The target is a DUF2190 family protein from Mycobacteriales.

Target sequence: MTAIQPGQNYSAEAAADFTGKRYTVVKLDADGKVVQATAATDAILGVIDNEPKAGRTADVVLVNGSGSFKVKTGANITKDALITTNGAGLAISTTTTGNRVIGRAVRTTTSGEVAEYFKFNEKI

Starting minibinder: SHFRNFMRRKLQRQLAINRQELKDLQAMVAMLKKSKSKKAKKVVKKLEAMIKNISSQIQEVLRQLRAL

Every structure here, and every gain, loss or tie in binding, is computed rather than measured.

The Q20E/Q57E mutant is predicted to bind much like the parent, meaning the best design so far, here the starting sequence. On binder helix 1, Gln20 rests against target Arg100, whereas Glu20 forms a salt bridge with it and meets target Glu122. On helix 2, position 57 trades marginal contacts for a hydrogen bond to the backbone of target Ala3. The pose shifts with no net benefit, and neither substitution is kept.

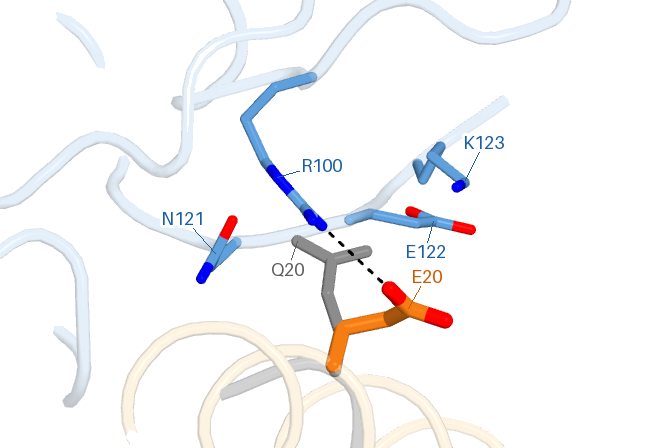
Q20E near target Arg100 and Glu122, with the old binder overlaid on the new pose, the old side chain gray, the new one orange and target residues blue. Dashes in these pictures mark polar contacts in a single prediction; the text counts only contacts that most of the models share.

The predicted affinity of D24L comes out behind the parent's. Binder Asp24, on helix 1, lies against target Ala43 and pairs with target Arg100. With leucine the binder cannot be placed reliably, which suggests that the salt bridge matters. Asp24 stays.

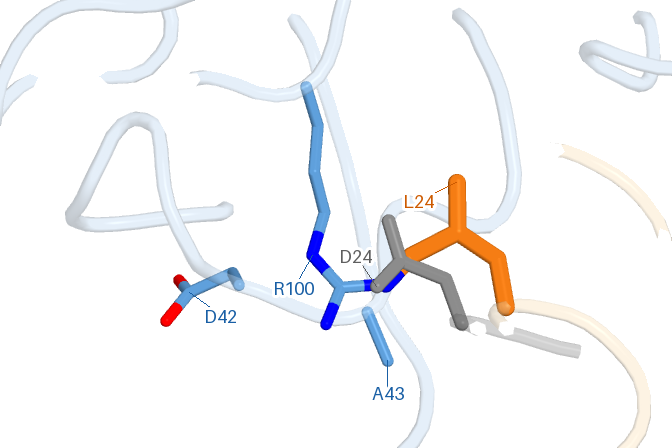
D24L beside target Asp42, Ala43 and Arg100.

The L32K mutant's modelled grip is looser than before. Binder Leu32, late in helix 1, covers target Ala30, Asp31 and Gly32. Lysine yields no dependable pose despite the nearby acid, so this site probably prefers a nonpolar side chain. The parent stands.

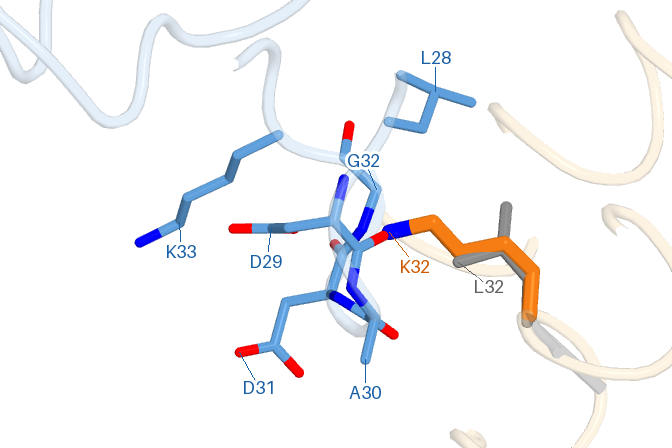
L32K overlaid on the parent's pose, near target Ala30, Asp31 and Gly32.

The Q20M/Q57E change is expected to hurt binding, and is dropped. Its pose is uncertain, leaving the new contacts unknown. It differs from the neutral Q20E/Q57E mutant only at binder position 20, so methionine seems a poorer neighbour for target Arg100 than glutamate.

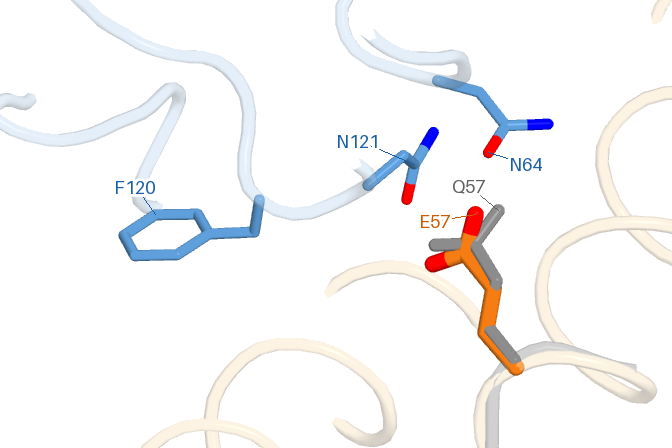
Q57E overlaid on the parent's pose, near target Asn64, Phe120 and Asn121.

With Q20H/V43Y, the binder is predicted to hold the target more loosely. Its Val43, on helix 2, only grazes target Tyr10, Leu28 and Gly32. Tyrosine might crowd that space, or histidine might suit target Arg100 poorly, but the mutant has no trustworthy pose and the effects cannot be separated. Neither is kept.

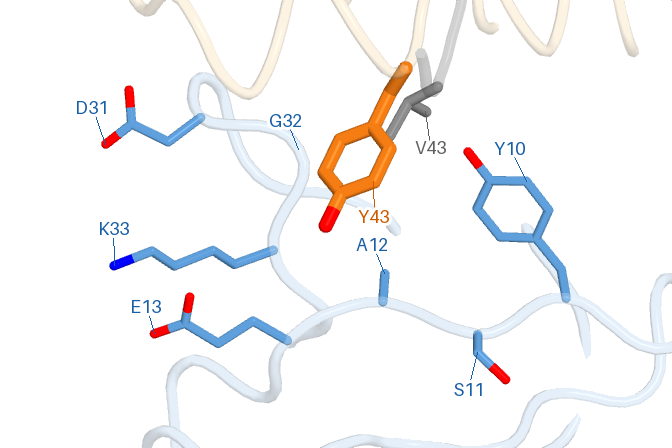
V43Y among target Tyr10, Glu13, Asp31 and Gly32.

The computed affinity of E21F comes out far ahead of the parent's. On binder helix 1, Glu21 lies against target Asn64 and Arg100, while Phe21 settles on target Val63 and Asn64. The ring plausibly buries nonpolar surface that a carboxylate serves badly. As the pose shifts, binder Gln20 reaches target Glu122, and binder Asp24 gains a hydrogen bond to target Asn121, losing its packing against Arg100 but retaining the salt bridge. This mutant becomes the parent.

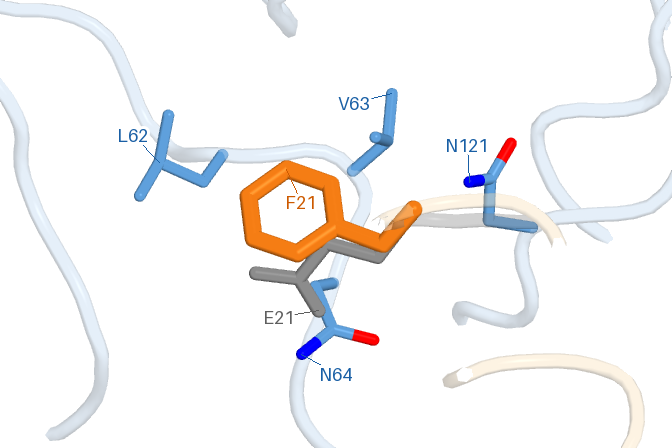
E21F near target Val63 and Asn64, with the old binder overlaid on the new pose.

The Q20H mutant's predicted grip is looser than the new parent's. Binder Gln20 contacts target Arg100, Asn121 and Glu122, but His20 merely brushes target Gly98 and Arg100. The binder moves: its Ile17 gains target Val101, while its Asp24, Met28 and Met31 lose contacts with target Asn121, Leu45 and Leu28, respectively. A flexible polar chain seems to fit better than a ring, and Gln20 stays.

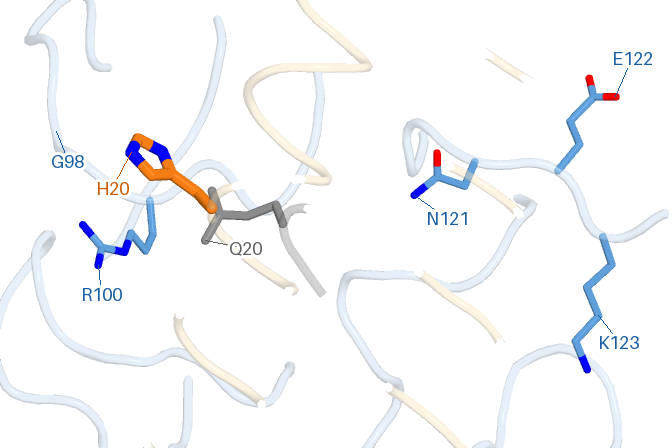
Q20H beside target Gly98, Arg100, Asn121 and Glu122.

The I17N/D24H change hurts predicted binding badly. On binder helix 1, Asn17 retains isoleucine's contact with target Phe120 and adds a hydrogen bond to the backbone of target Asn121. Binder His24 hydrogen-bonds to target Arg100 and the backbone of target Ile44, but the salt bridge is gone. The new bonds apparently cannot repay the loss of charge, of hydrophobic surface, or of both. The pair is discarded.

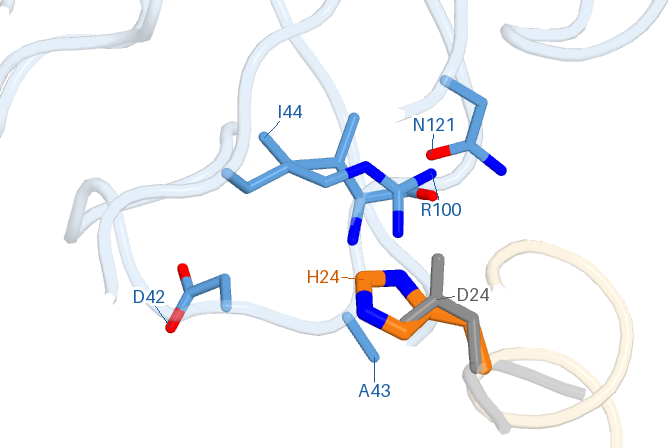
D24H beside target Ala43, Ile44 and Arg100.

With R13N/F21E, the binder is modelled to attach more loosely. Its Arg13, on helix 1, sits near the like charge of target Arg104, and Asn13 removes that charge while scarcely reaching target Phe120. Binder Glu21 only skims target Val63 and Asn64, and the pose shifts, costing other helix 1 contacts. Losing the ring probably outweighs any relief of repulsion, though this mutant does not separate them. The parent is unchanged.

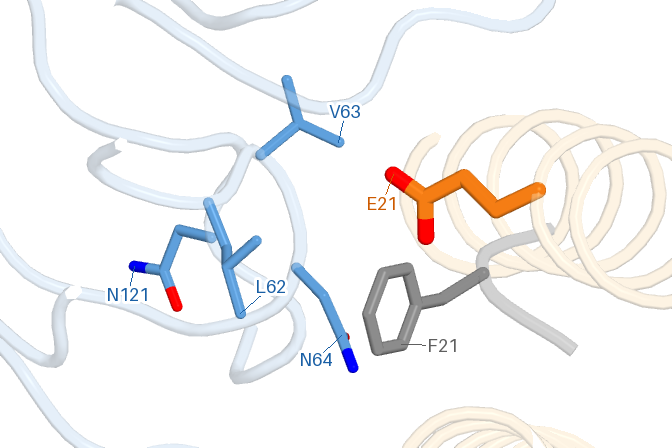
F21E beside target Leu62, Val63 and Asn64.

Set against the parent, K39N/I54N comes out ahead in predicted affinity. Early in binder helix 2, Lys39 forms a salt bridge with target Glu13. Asn39 instead hydrogen-bonds to the backbone of target Asp31, and binder Ala40 gains a backbone-to-backbone bond with the same residue. Binder position 54 has little contact with target Asn64 before or after. A closer fit to the Asp31 loop is a plausible cause, but neither substitution is tested alone. Both are carried forward.

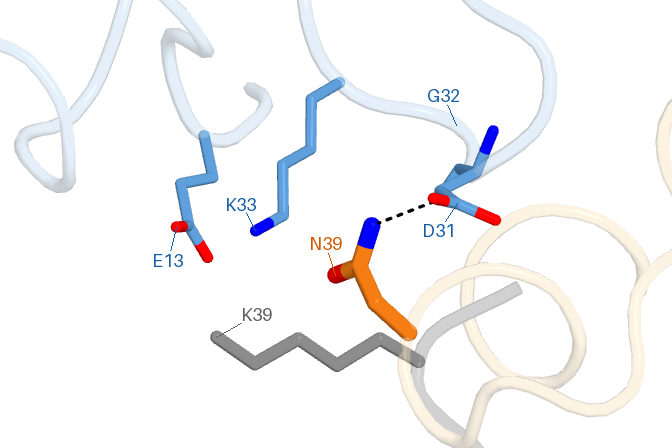
K39N near target Glu13 and Asp31.

The S35A/N39E mutant's computed grip is looser than before. Ser35, in the loop between the binder's helices, and binder Asn39 both hydrogen-bond to target Asp31. Their replacements hardly reach it, and the backbone bond from binder Ala40 disappears too. Alanine lacks the hydroxyl, and glutamate brings a negative charge toward an acidic loop, so either could be responsible. Both are dropped.

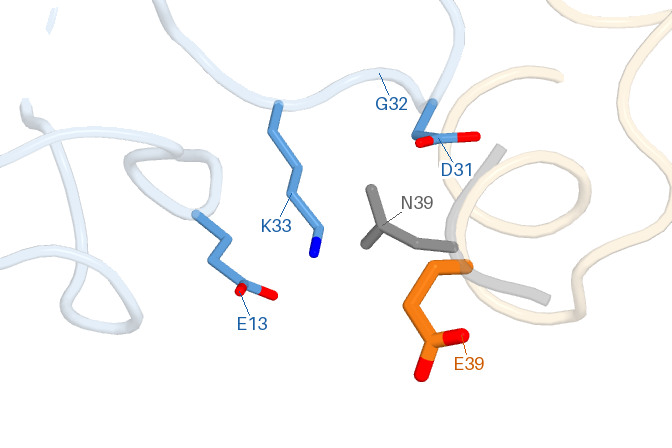
N39E near target Asp31, Gly32 and Lys33.

The I17F change is predicted to help binding. Binder Phe17 keeps the contact with target Phe120, extends to target Asn121 and forms a backbone hydrogen bond there, while binder Asp24 loses its own bond to Asn121. The larger aromatic surface probably covers this patch more fully than isoleucine. Phe17 joins the parent.

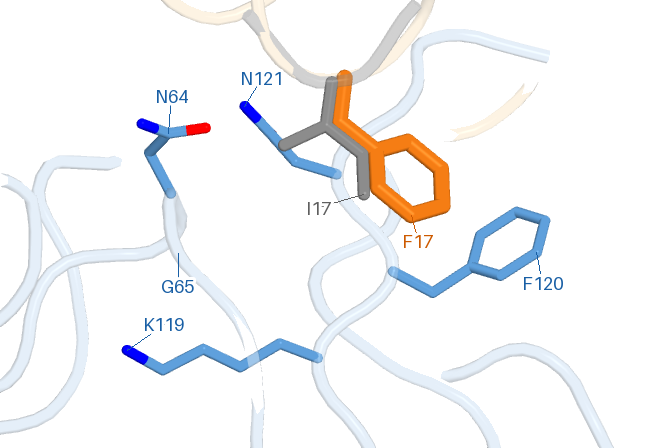
I17F beside target Asn64, Phe120 and Asn121.

With F21N, the binder is expected to hold the target far more loosely. Its Asn21 still meets target Asn64 and hydrogen-bonds to target Asn121, but leaves target Val63. Binder Phe17 also loses its hold on Asn121, and binder Gln20 its bond to the backbone of target Lys123. As with glutamate, a polar group seems unable to replace nonpolar cover here. Phe21 stays.

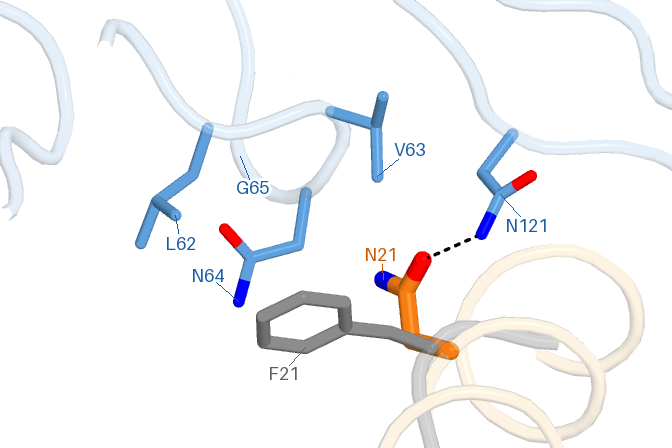
F21N beside target Val63, Asn64 and Asn121.

The modelled affinity of A49Y comes out about even with the parent's. Neither alanine nor tyrosine at this binder helix 2 position makes a lasting contact with the target, which likely explains the tie. Ala49 is retained.

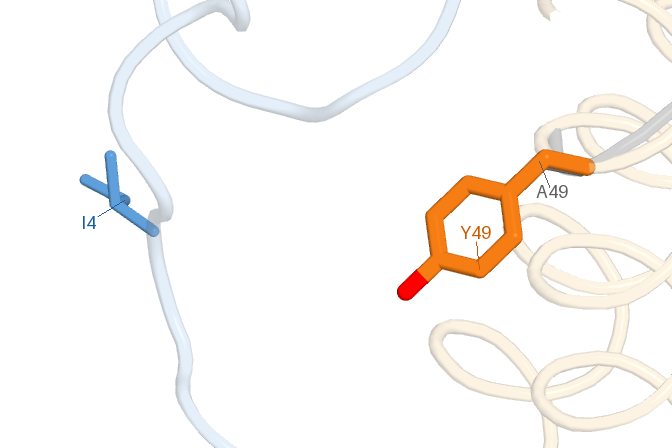
A49Y shown with target Ile4.

The L32V/K46D mutant's predicted grip is tighter than before. Binder Val32 stays nonpolar but keeps only the contact with target Gly32. On binder helix 2, Lys46 lies against target Tyr10 and bonds to the backbone of target Ser11, whereas Asp46 both touches and hydrogen-bonds to Tyr10. The pose shifts, so that binder Lys10 forms a salt bridge with target Glu122 and binder Gln14 engages target Phe120 and Asn121, while binder Phe17 and Gln20 leave Asn121. The gain may owe something to this reseating and cannot be assigned to either substitution. Both enter the parent.

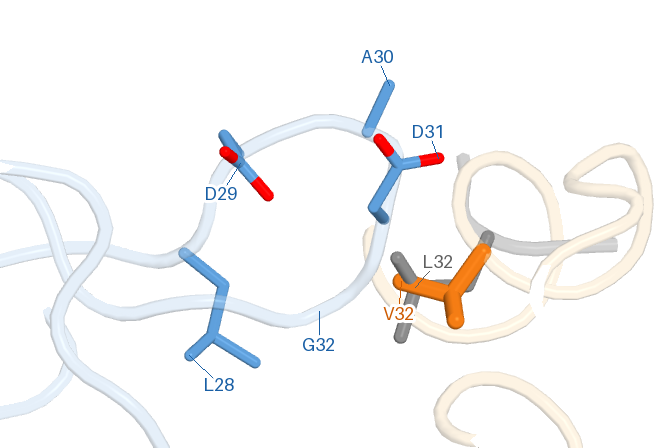
L32V beside target Ala30, Asp31 and Gly32.

The N53Q/N54T change is roughly neutral for computed binding. On binder helix 2, Asn53 has only faint contacts, and the longer Gln53 hydrogen-bonds to the backbone of target Gly7. Binder Thr54, however, gives up the bond that Asn54 makes to target Asn64 in this parent. Contacts around target Phe120 and Asn121 rearrange, and binder Met28 and Met50 leave target Leu45. Gains and losses appear to cancel, and the parent stands.

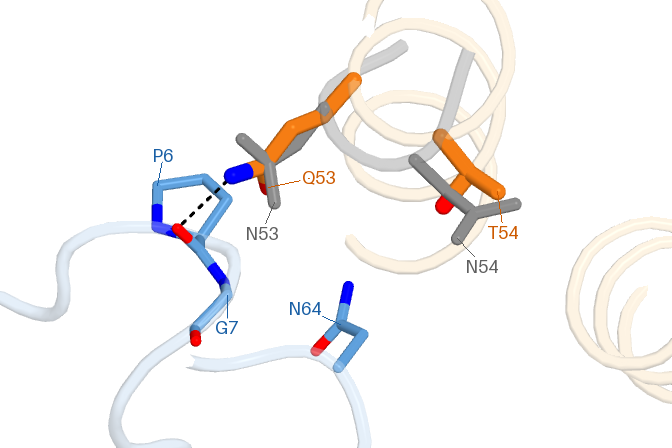
N53Q/N54T near target Pro6, Gly7 and Asn64.

The best design overall carries I17F/E21F/L32V/K39N/K46D/I54N. It is predicted to bind far better than the start, with a confidently modelled interface.

Final sequence: SHFRNFMRRKLQRQLAFNRQFLKDLQAMVAMVKKSKSKNAKKVVKDLEAMIKNNSSQIQEVLRQLRAL

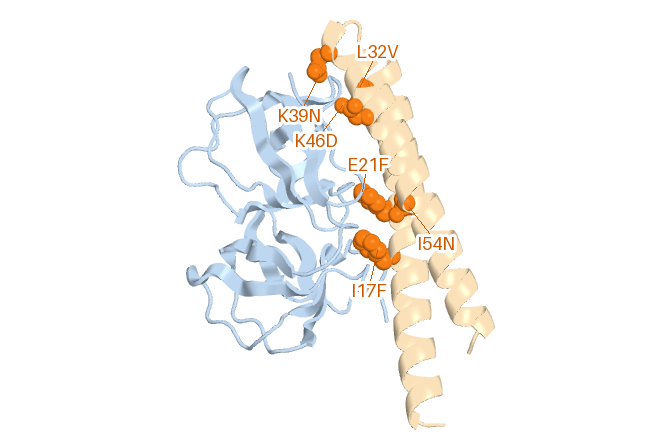
The whole final complex, with the target pale blue, the binder pale orange and the side chains that differ from the start as orange spheres.

The predictions favor aromatic side chains at binder positions 17 and 21, together covering target Val63, Asn64 and Phe120. Single substitutions support both, with the larger gain at 21. Beside them, the models prefer an aspartate at binder position 24 to pair with target Arg100, and a flexible polar residue such as glutamine at 20.

At the target's Asp31 loop, they favor a nonpolar binder residue at 32 and small hydrogen-bond donors at 35 and 39, with binder Asp46 facing target Tyr10 nearby. The support for 35, 39 and 46 comes only from paired substitutions. Binder Met28, Leu47 and Met50 cover target Leu45, Leu28 and Leu62 in the final model, though none is varied.

On the binder, the predictions argue against glutamate or asparagine at 21, removing the acid at 24, histidine or methionine at 20, lysine at 32, and stripping the donors from 35 and 39 together. An added hydrogen bond is not expected to make up for losing the aromatic cover, and may not repay the loss of the salt bridge to target Arg100 either.